# Variants of a minibinder against a YozE SAM-like protein

The target was the YozE SAM-like domain-containing protein from Paenibacillus.

Target sequence: MDKRDGQVSWKILFDGKFMQKHTAYKSLADFLASGGFEIGELEEIVRLDKERLDRFIAQGAGFESWEDMLSEALGDYFERTFGFYDI

Starting binder: MSRTVEAEIGGRRIRITVEKDGPHITLHVEQSESRPVSEADMRAAHAEFRAKLREANRELWAQ

Predicted structure:
């Protein structure tokens, strides 16, 4: 049995490969800035206008919402971290 | 607030708890030892797991 606990950095979740696969940008900060979302810390995302953010994400990355984009990043993170295909 | 997603992927039982505390996300991951399975089965199980994860995150981030 293998256990892993801890807080996961937004930079680790939204790495360059993920961002370039889904957006025209190499970082989450650059992607958000292109839509006029200027934040100093990635944790400030929860304070953004959710409807405006979701619309921007749908246009720029093709996800229906922020949480769907997050879910895709988490799925990719788990795949690369836990080696679902490396047994 | 937290949500737990469980799935069996490639004979591997995986439990992931996503804990949201304001702007912070904490992940708790447990899995059994893996074993060989076909690539097709692994892809199908992985797709199901992603769907469950998407639903859990939609609930955690609900308005």

All structures and binding outcomes described here were computed, and none was measured.

## The helix at the acidic patch

The first variant swapped binder Arg43 to Phe and Arg50 to Asn. Arg43 had grazed target Tyr85, while Arg50 had formed salt bridges with target Glu72, Asp76 and Glu79. This binder was predicted to bind about as avidly as the start, which remained the current lead. Phe43 found no steady partner, and Asn50 touched only target Gly75. The salt bridges thus seemed dispensable here, perhaps offset by new packing from binder Arg54 and Asn57.

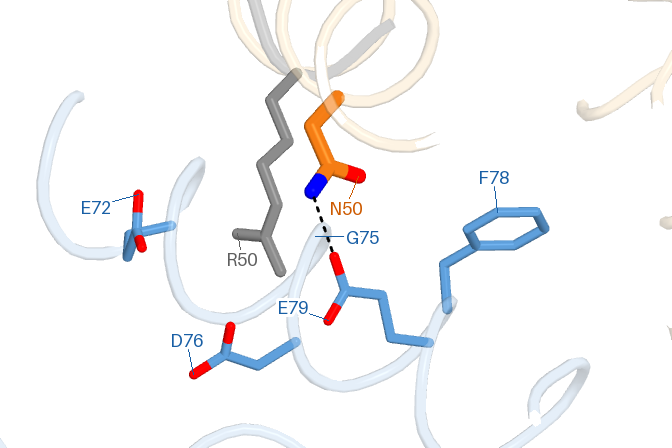
Arg50 to Asn near target Glu72, Asp76 and Glu79, with the old side chain gray, the new one orange and target residues blue. These views use one predicted model apiece and draw its polar contacts as dashes; the text counts only contacts that most of the models share.

Next came His28 to Lys and His46 to Glu. His28 had hydrogen-bonded to target Asp5, and His46 had rested against target Glu79. With both swaps made, binding was expected to be comparable, and neither was kept. Lys28 still touched Asp5, without the hydrogen bond. Glu46 brought a like charge near Glu79 but reached target Phe84, effects that may have cancelled.

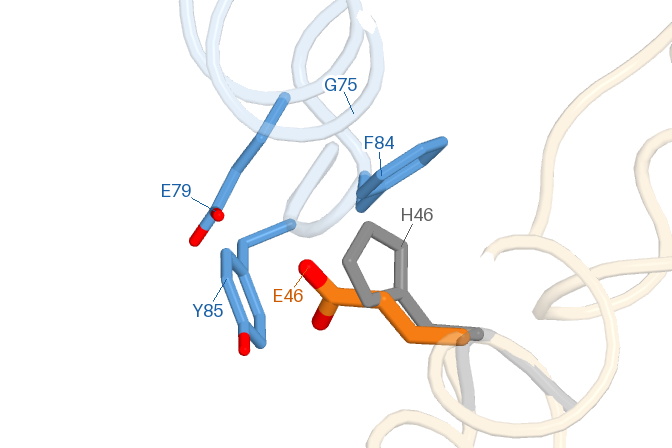
His46 to Glu near target Glu79 and Phe84.

## The pairing strand and the hydrophobic face

In the binder's third strand, His24 to Gly was combined with Ile25 to Thr. His24 had brushed target Gln7 and Glu43, and Ile25 had leaned on target Trp10. Predicted affinity rose, making this variant the current lead. Thr25 formed a backbone hydrogen bond with target Val8 and touched target Leu74, while Gly24 made only slight contact. The smaller threonine, a residue well suited to strands, probably let the backbones pair more closely, although the swaps were not tested separately.

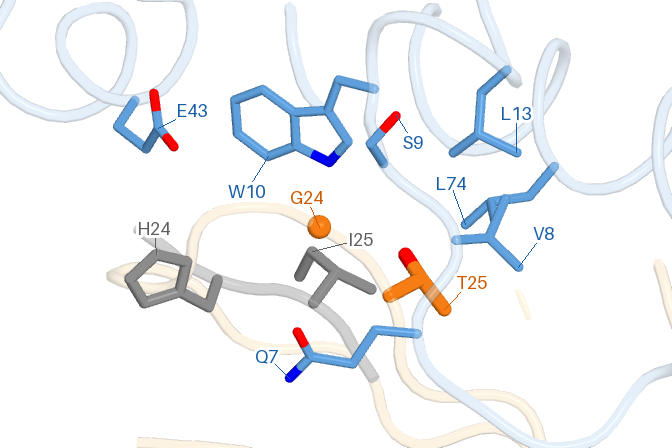
Ile25 to Thr and His24 to Gly near target Val8, Trp10 and Leu74.

On the binder helix, Phe49 to Ala and Arg54 to Val replaced a ring lying against target Phe78 and a long side chain skimming target Asp68 and Ser71. Against the current lead, modelled binding was better, and both swaps were carried forward. Ala49 still touched Phe78, and Val54 settled against Ser71. Binder Arg50 and Asn57 gained packing against target Phe78 and Leu74, respectively, suggesting that less bulk let the helix seat more snugly.

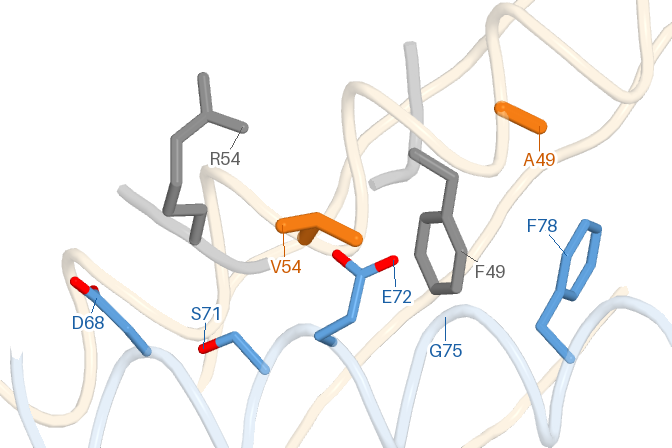
Arg54 to Val and Phe49 to Ala near target Ser71 and Phe78.

Leu27 to Trp was paired with Arg43 to Met. Leu27 had contacted target Leu74 and Tyr77, and Arg43 target Phe84 and Tyr85. Our model suggested that the pair greatly hindered recognition. Trp27 also reached target Phe78, but binder Ile16 lost that residue, and Thr25 lost its backbone bond to target Val8. The large indole may have wedged the strand away.

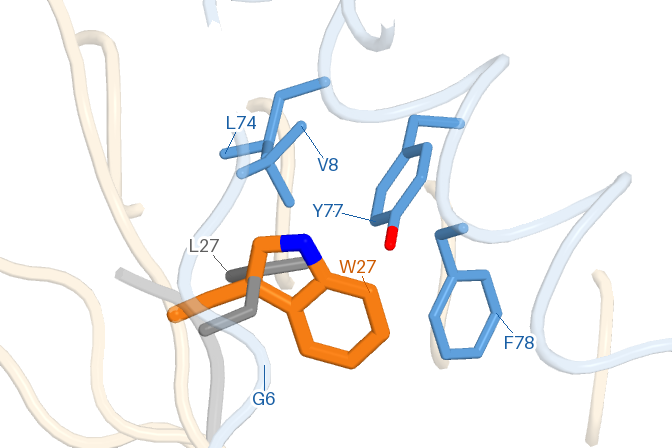
Leu27 to Trp near target Leu74, Tyr77 and Phe78.

Ala49 to Ile and Arg50 to Val altered neighbors that both touched target Phe78, with Arg50 also bridging to the acidic patch. This binder was expected to bind far less avidly than the current lead. It could not be placed reliably on the target, so contacts offered no explanation. Adjacent beta-branched residues may have destabilized the helix.

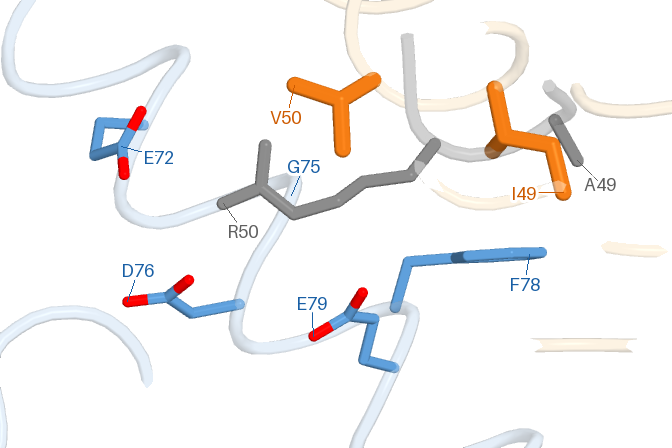
Arg50 to Val and Ala49 to Ile near target Asp76, Phe78 and Glu79.

Thr25 to Phe and Leu53 to Phe enlarged residues that both contacted target Leu74. Thr25 had also paired with target Val8, and Leu53 had touched target Phe78. With these swaps made, predicted binding was much poorer. No dependable complex emerged, possibly because the rings crowded the space around Leu74.

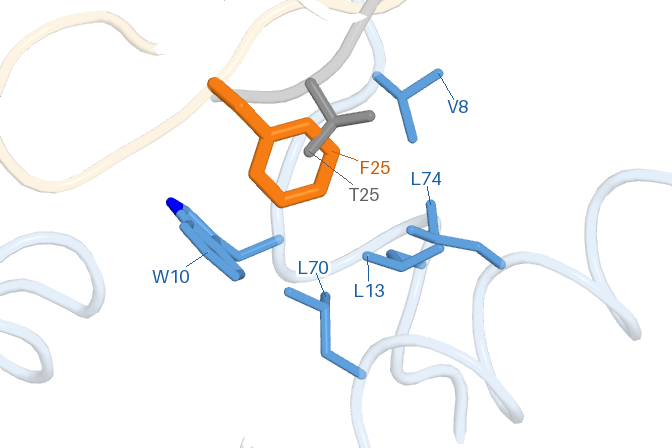
Thr25 to Phe near target Val8, Trp10 and Leu74.

## The interface rim and the aromatic patch

Pro23 to Lys was tried with Arg58 to Phe. Pro23, in a binder loop, had touched target Glu43, while Arg58, late in the helix, had formed a salt bridge with target Asp68. The result was a large loss of predicted affinity. The binding mode was uncertain, but a looser loop or the missing charge could have contributed.

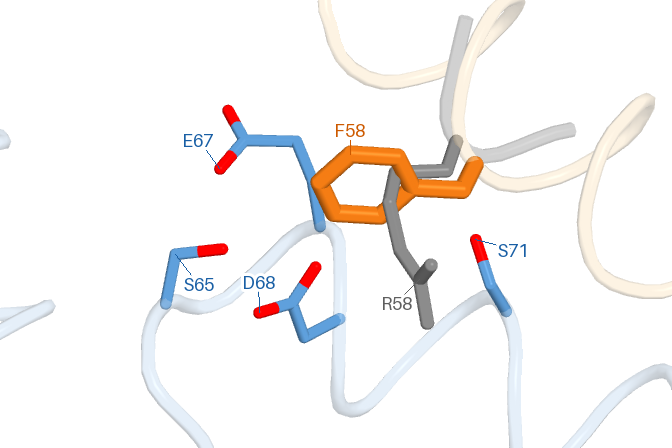
Arg58 to Phe, overlaid on the earlier design's pose, near target Asp68 and Ser71.

Val29 to Phe came with Leu53 to Ile. Val29, on the binder's third strand, had sat against target Phe78 and Phe82, and Leu53 against target Leu74 and Phe78. Relative to the current lead, computed binding was far worse. Phe29 added packing and a backbone bond with target Arg4, but Ile53 no longer reached Leu74, and binder Thr25 lost its backbone pairing. Extra bulk at one end of the strand may have disturbed the other.

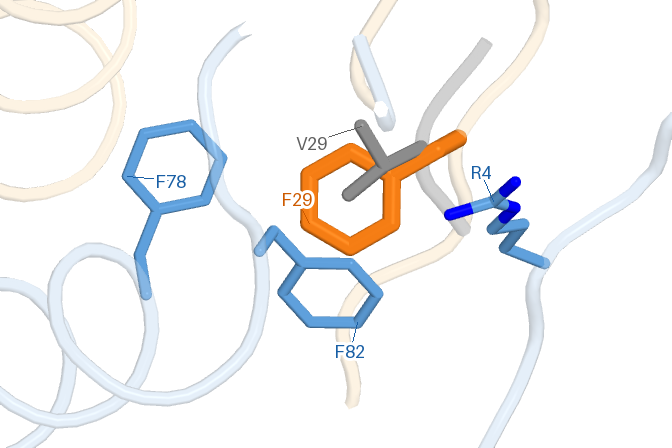
Val29 to Phe near target Arg4, Phe78 and Phe82.

The same binder positions, both bordering target Phe78, were then swapped Val29 to Ile and Leu53 to Val. Our model suggested that this severely hindered recognition. No trustworthy arrangement was found. Valine is shorter than leucine and less suited to helices, so it may have left target Leu74 poorly covered.

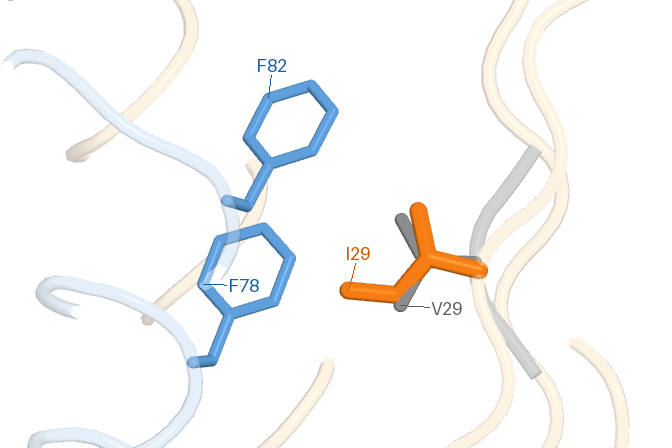
Val29 to Ile near target Phe78 and Phe82.

Val29 to Ile was also paired with Arg50 to Leu, altering the contact with target Phe78 and Phe82 along with the bridges to the acidic patch. This binder was predicted to bind much less avidly than the current lead. Its position on the target was unresolved. Since Asn had been tolerated at binder position 50, a nonpolar group beside the acids may have mattered more than the lost charge.

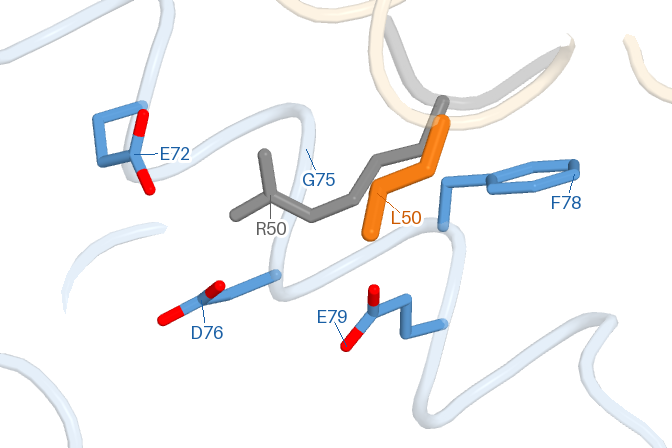
Arg50 to Leu, overlaid on the earlier design's pose, near target Glu72, Asp76 and Glu79.

Arg50 to Leu and Arg58 to Leu replaced the binder's partners for the acidic patch and for target Asp68. With both made, binding was expected to be far poorer. The model settled on no reliable complex, plausibly because the leucines offered little to such an acidic helix.

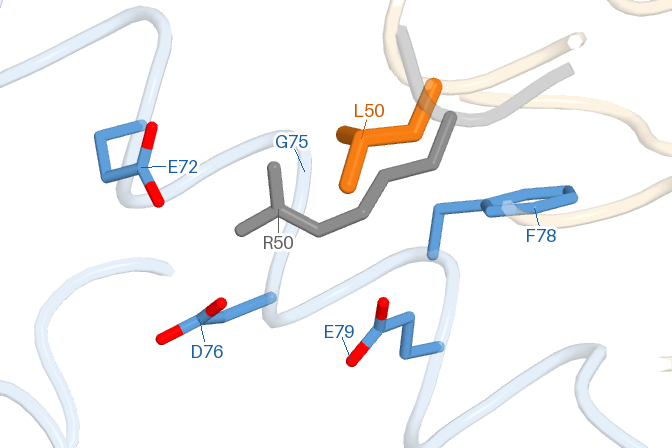
Arg50 to Leu, superimposed on the earlier design's pose, beside target Glu72, Gly75, Asp76 and Glu79.

Another variant combined Asp21 to Trp with Val29 to Trp. Asp21, on the binder's second strand, had formed a salt bridge with target Arg4, and Val29 had touched target Phe78 and Phe82. Predicted affinity fell sharply. Trp21 had no lasting contact, and Trp29 engaged Arg4 and Phe82 but left Phe78. Binder Thr25 again lost its backbone bond, consistent with large rings disrupting strand pairing.

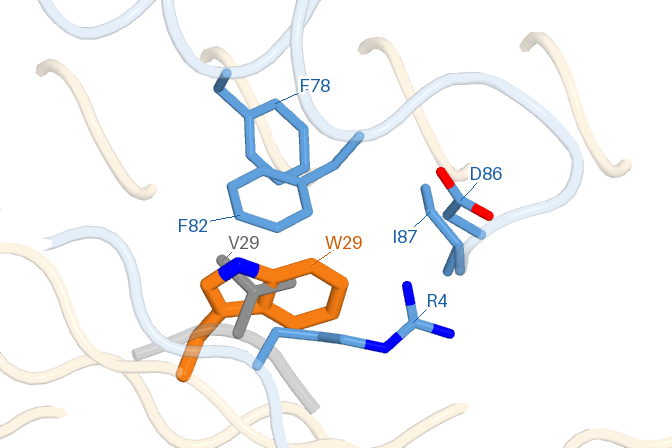
Val29 to Trp near target Arg4, Phe78 and Phe82.

## Along the binder helix

Val54 to Gln and Arg58 to Tyr changed residues that both contacted target Ser71, with Arg58 also bridging to target Asp68. Compared with the current lead, modelled binding was far worse. The binder shifted, with Gln54 hydrogen-bonding to the Ser71 backbone, Tyr58 making only glancing contact and Thr25 losing its pairing. Added bulk or the lost salt bridge may have unseated the helix.

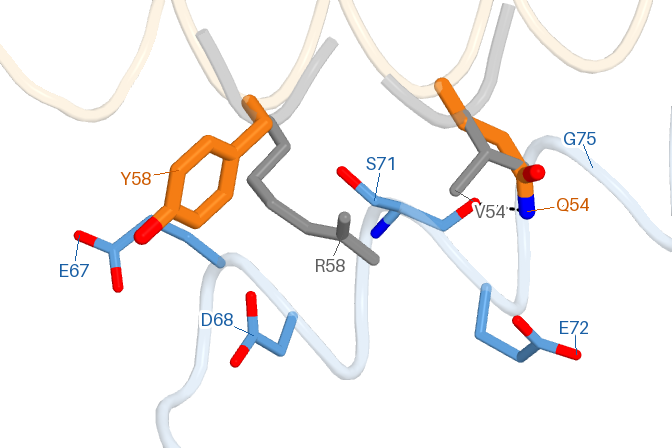
Val54 to Gln and Arg58 to Tyr near target Asp68, Ser71 and Gly75.

Val29 to Ile was next combined with His46 to Met. Val29 had lain against target Phe78 and Phe82, and His46 against target Gly83 and Phe84. Our model suggested that the pair hindered recognition. Ile29 kept its packing and added a backbone bond to target Arg4. Met46 moved onto Phe78 and Phe82 as binder Arg50 lost Phe78, hinting at competition for space, though the contacts did not clearly explain the decline.

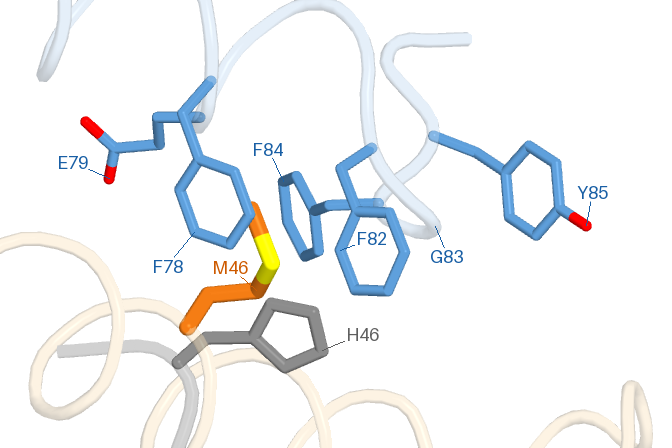
His46 to Met near target Phe78, Phe82 and Phe84.

Ala49 to Leu accompanied Asn57 to Leu. Ala49 had touched target Phe78, and Asn57 had hydrogen-bonded to target Ser71 while touching target Leu74. This binder was expected to bind far less avidly than the current lead. It sat differently on the target, with Leu49 only grazing target Phe84 and Leu57 keeping Leu74 but losing the hydrogen bond. Either crowding at position 49 or the loss of that polar anchor could have moved it.

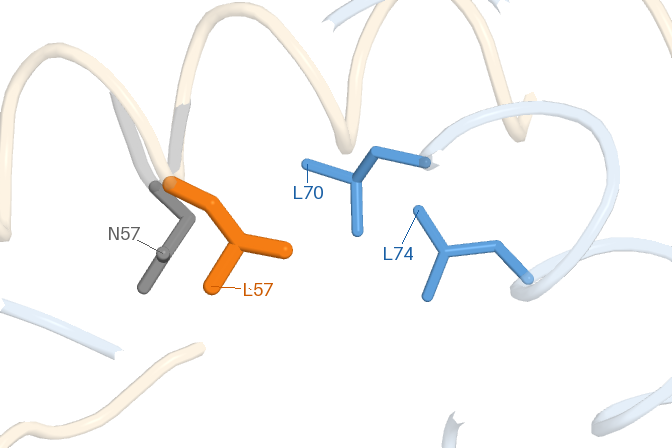
Asn57 to Leu near target Leu70 and Leu74, with the old binder overlaid on the new pose.

## The strand's side chains and the helix end

Gly24 to His, which restored the starting residue, was paired with His28 to Arg. Gly24 had only brushed target Trp10, and His28 target Asp5. Predicted affinity increased, and the variant became the current lead. His24 now lay against target Gln7 and Glu43, Arg28 against Asp5, and binder Thr26 against target Gly6. Fuller contact along the strand probably helped, as may positive charge near Asp5, although no salt bridge was seen.

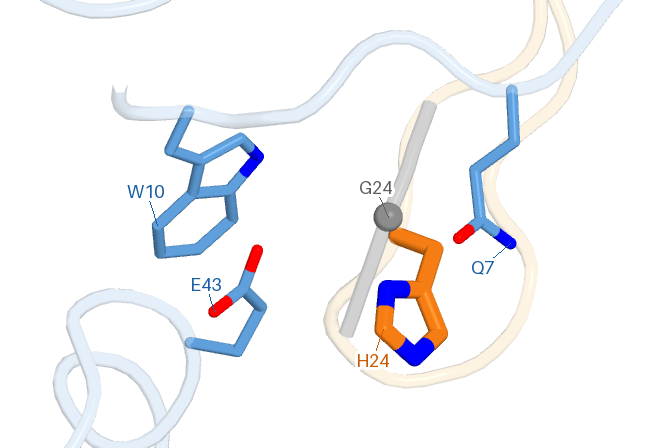
Gly24 to His near target Gln7, Trp10 and Glu43.

Gln31 to Met was combined with Arg58 to Pro. Gln31 had lightly touched target Phe82, while Arg58 had bridged to target Asp68 and contacted target Ser71. With these swaps made, predicted binding was much poorer. No credible placement emerged. Proline removed the charge and probably distorted the helix.

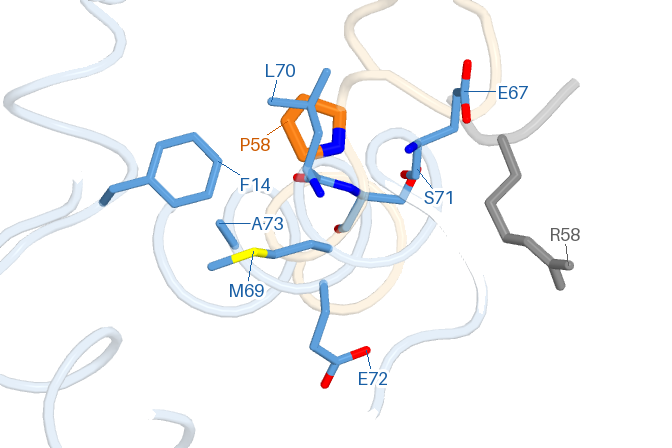
Arg58 to Pro, overlaid on the earlier design's pose, near target Glu67 and Ser71.

## The interface as a whole

The best design differed from the start by Ile25 to Thr, His28 to Arg, Phe49 to Ala and Arg54 to Val. It was predicted to bind far better, with a confidently modelled interface.

Final binder: MSRTVEAEIGGRRIRITVEKDGPHTTLRVEQSESRPVSEADMRAAHAEARAKLVEANRELWAQ

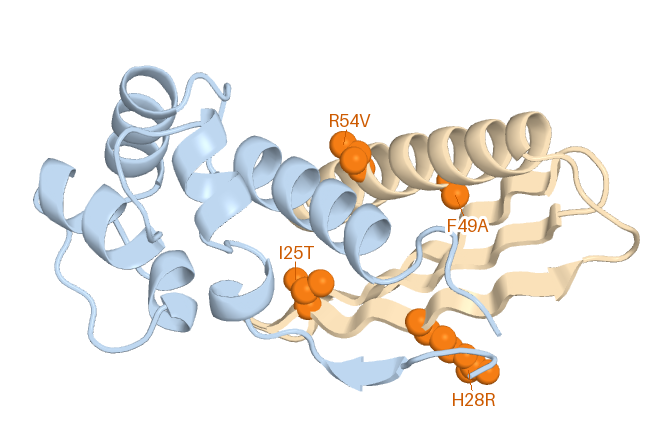
The final complex, with the target pale blue, the binder pale orange and side chains that differ from the start as orange spheres.

Because swaps came in pairs, preferences at single positions remained inferences. The predictions favored a binder strand paired with target Gly6 and Val8 through Leu27 and a small Thr25, supported by His24 and Arg28. They favored modest aliphatic side chains over target Leu74, Tyr77, Phe78 and Phe82, notably binder Leu27, Val29, Ala49 and Leu53. Binder Ile14, Ile16, Met42 and Trp61 added packing but were never varied.

Along the target's acidic helix, the predictions favored a polar or basic residue at binder position 50, a compact Val54, Asn57 for hydrogen bonding to target Ser71, and Arg58 opposite target Asp68. They disfavored variants with aromatic rings at binder positions 25, 27 or 29, larger residues at 49, nonpolar residues at 50, or any of the tested replacements for Val29, Leu53 and Arg58.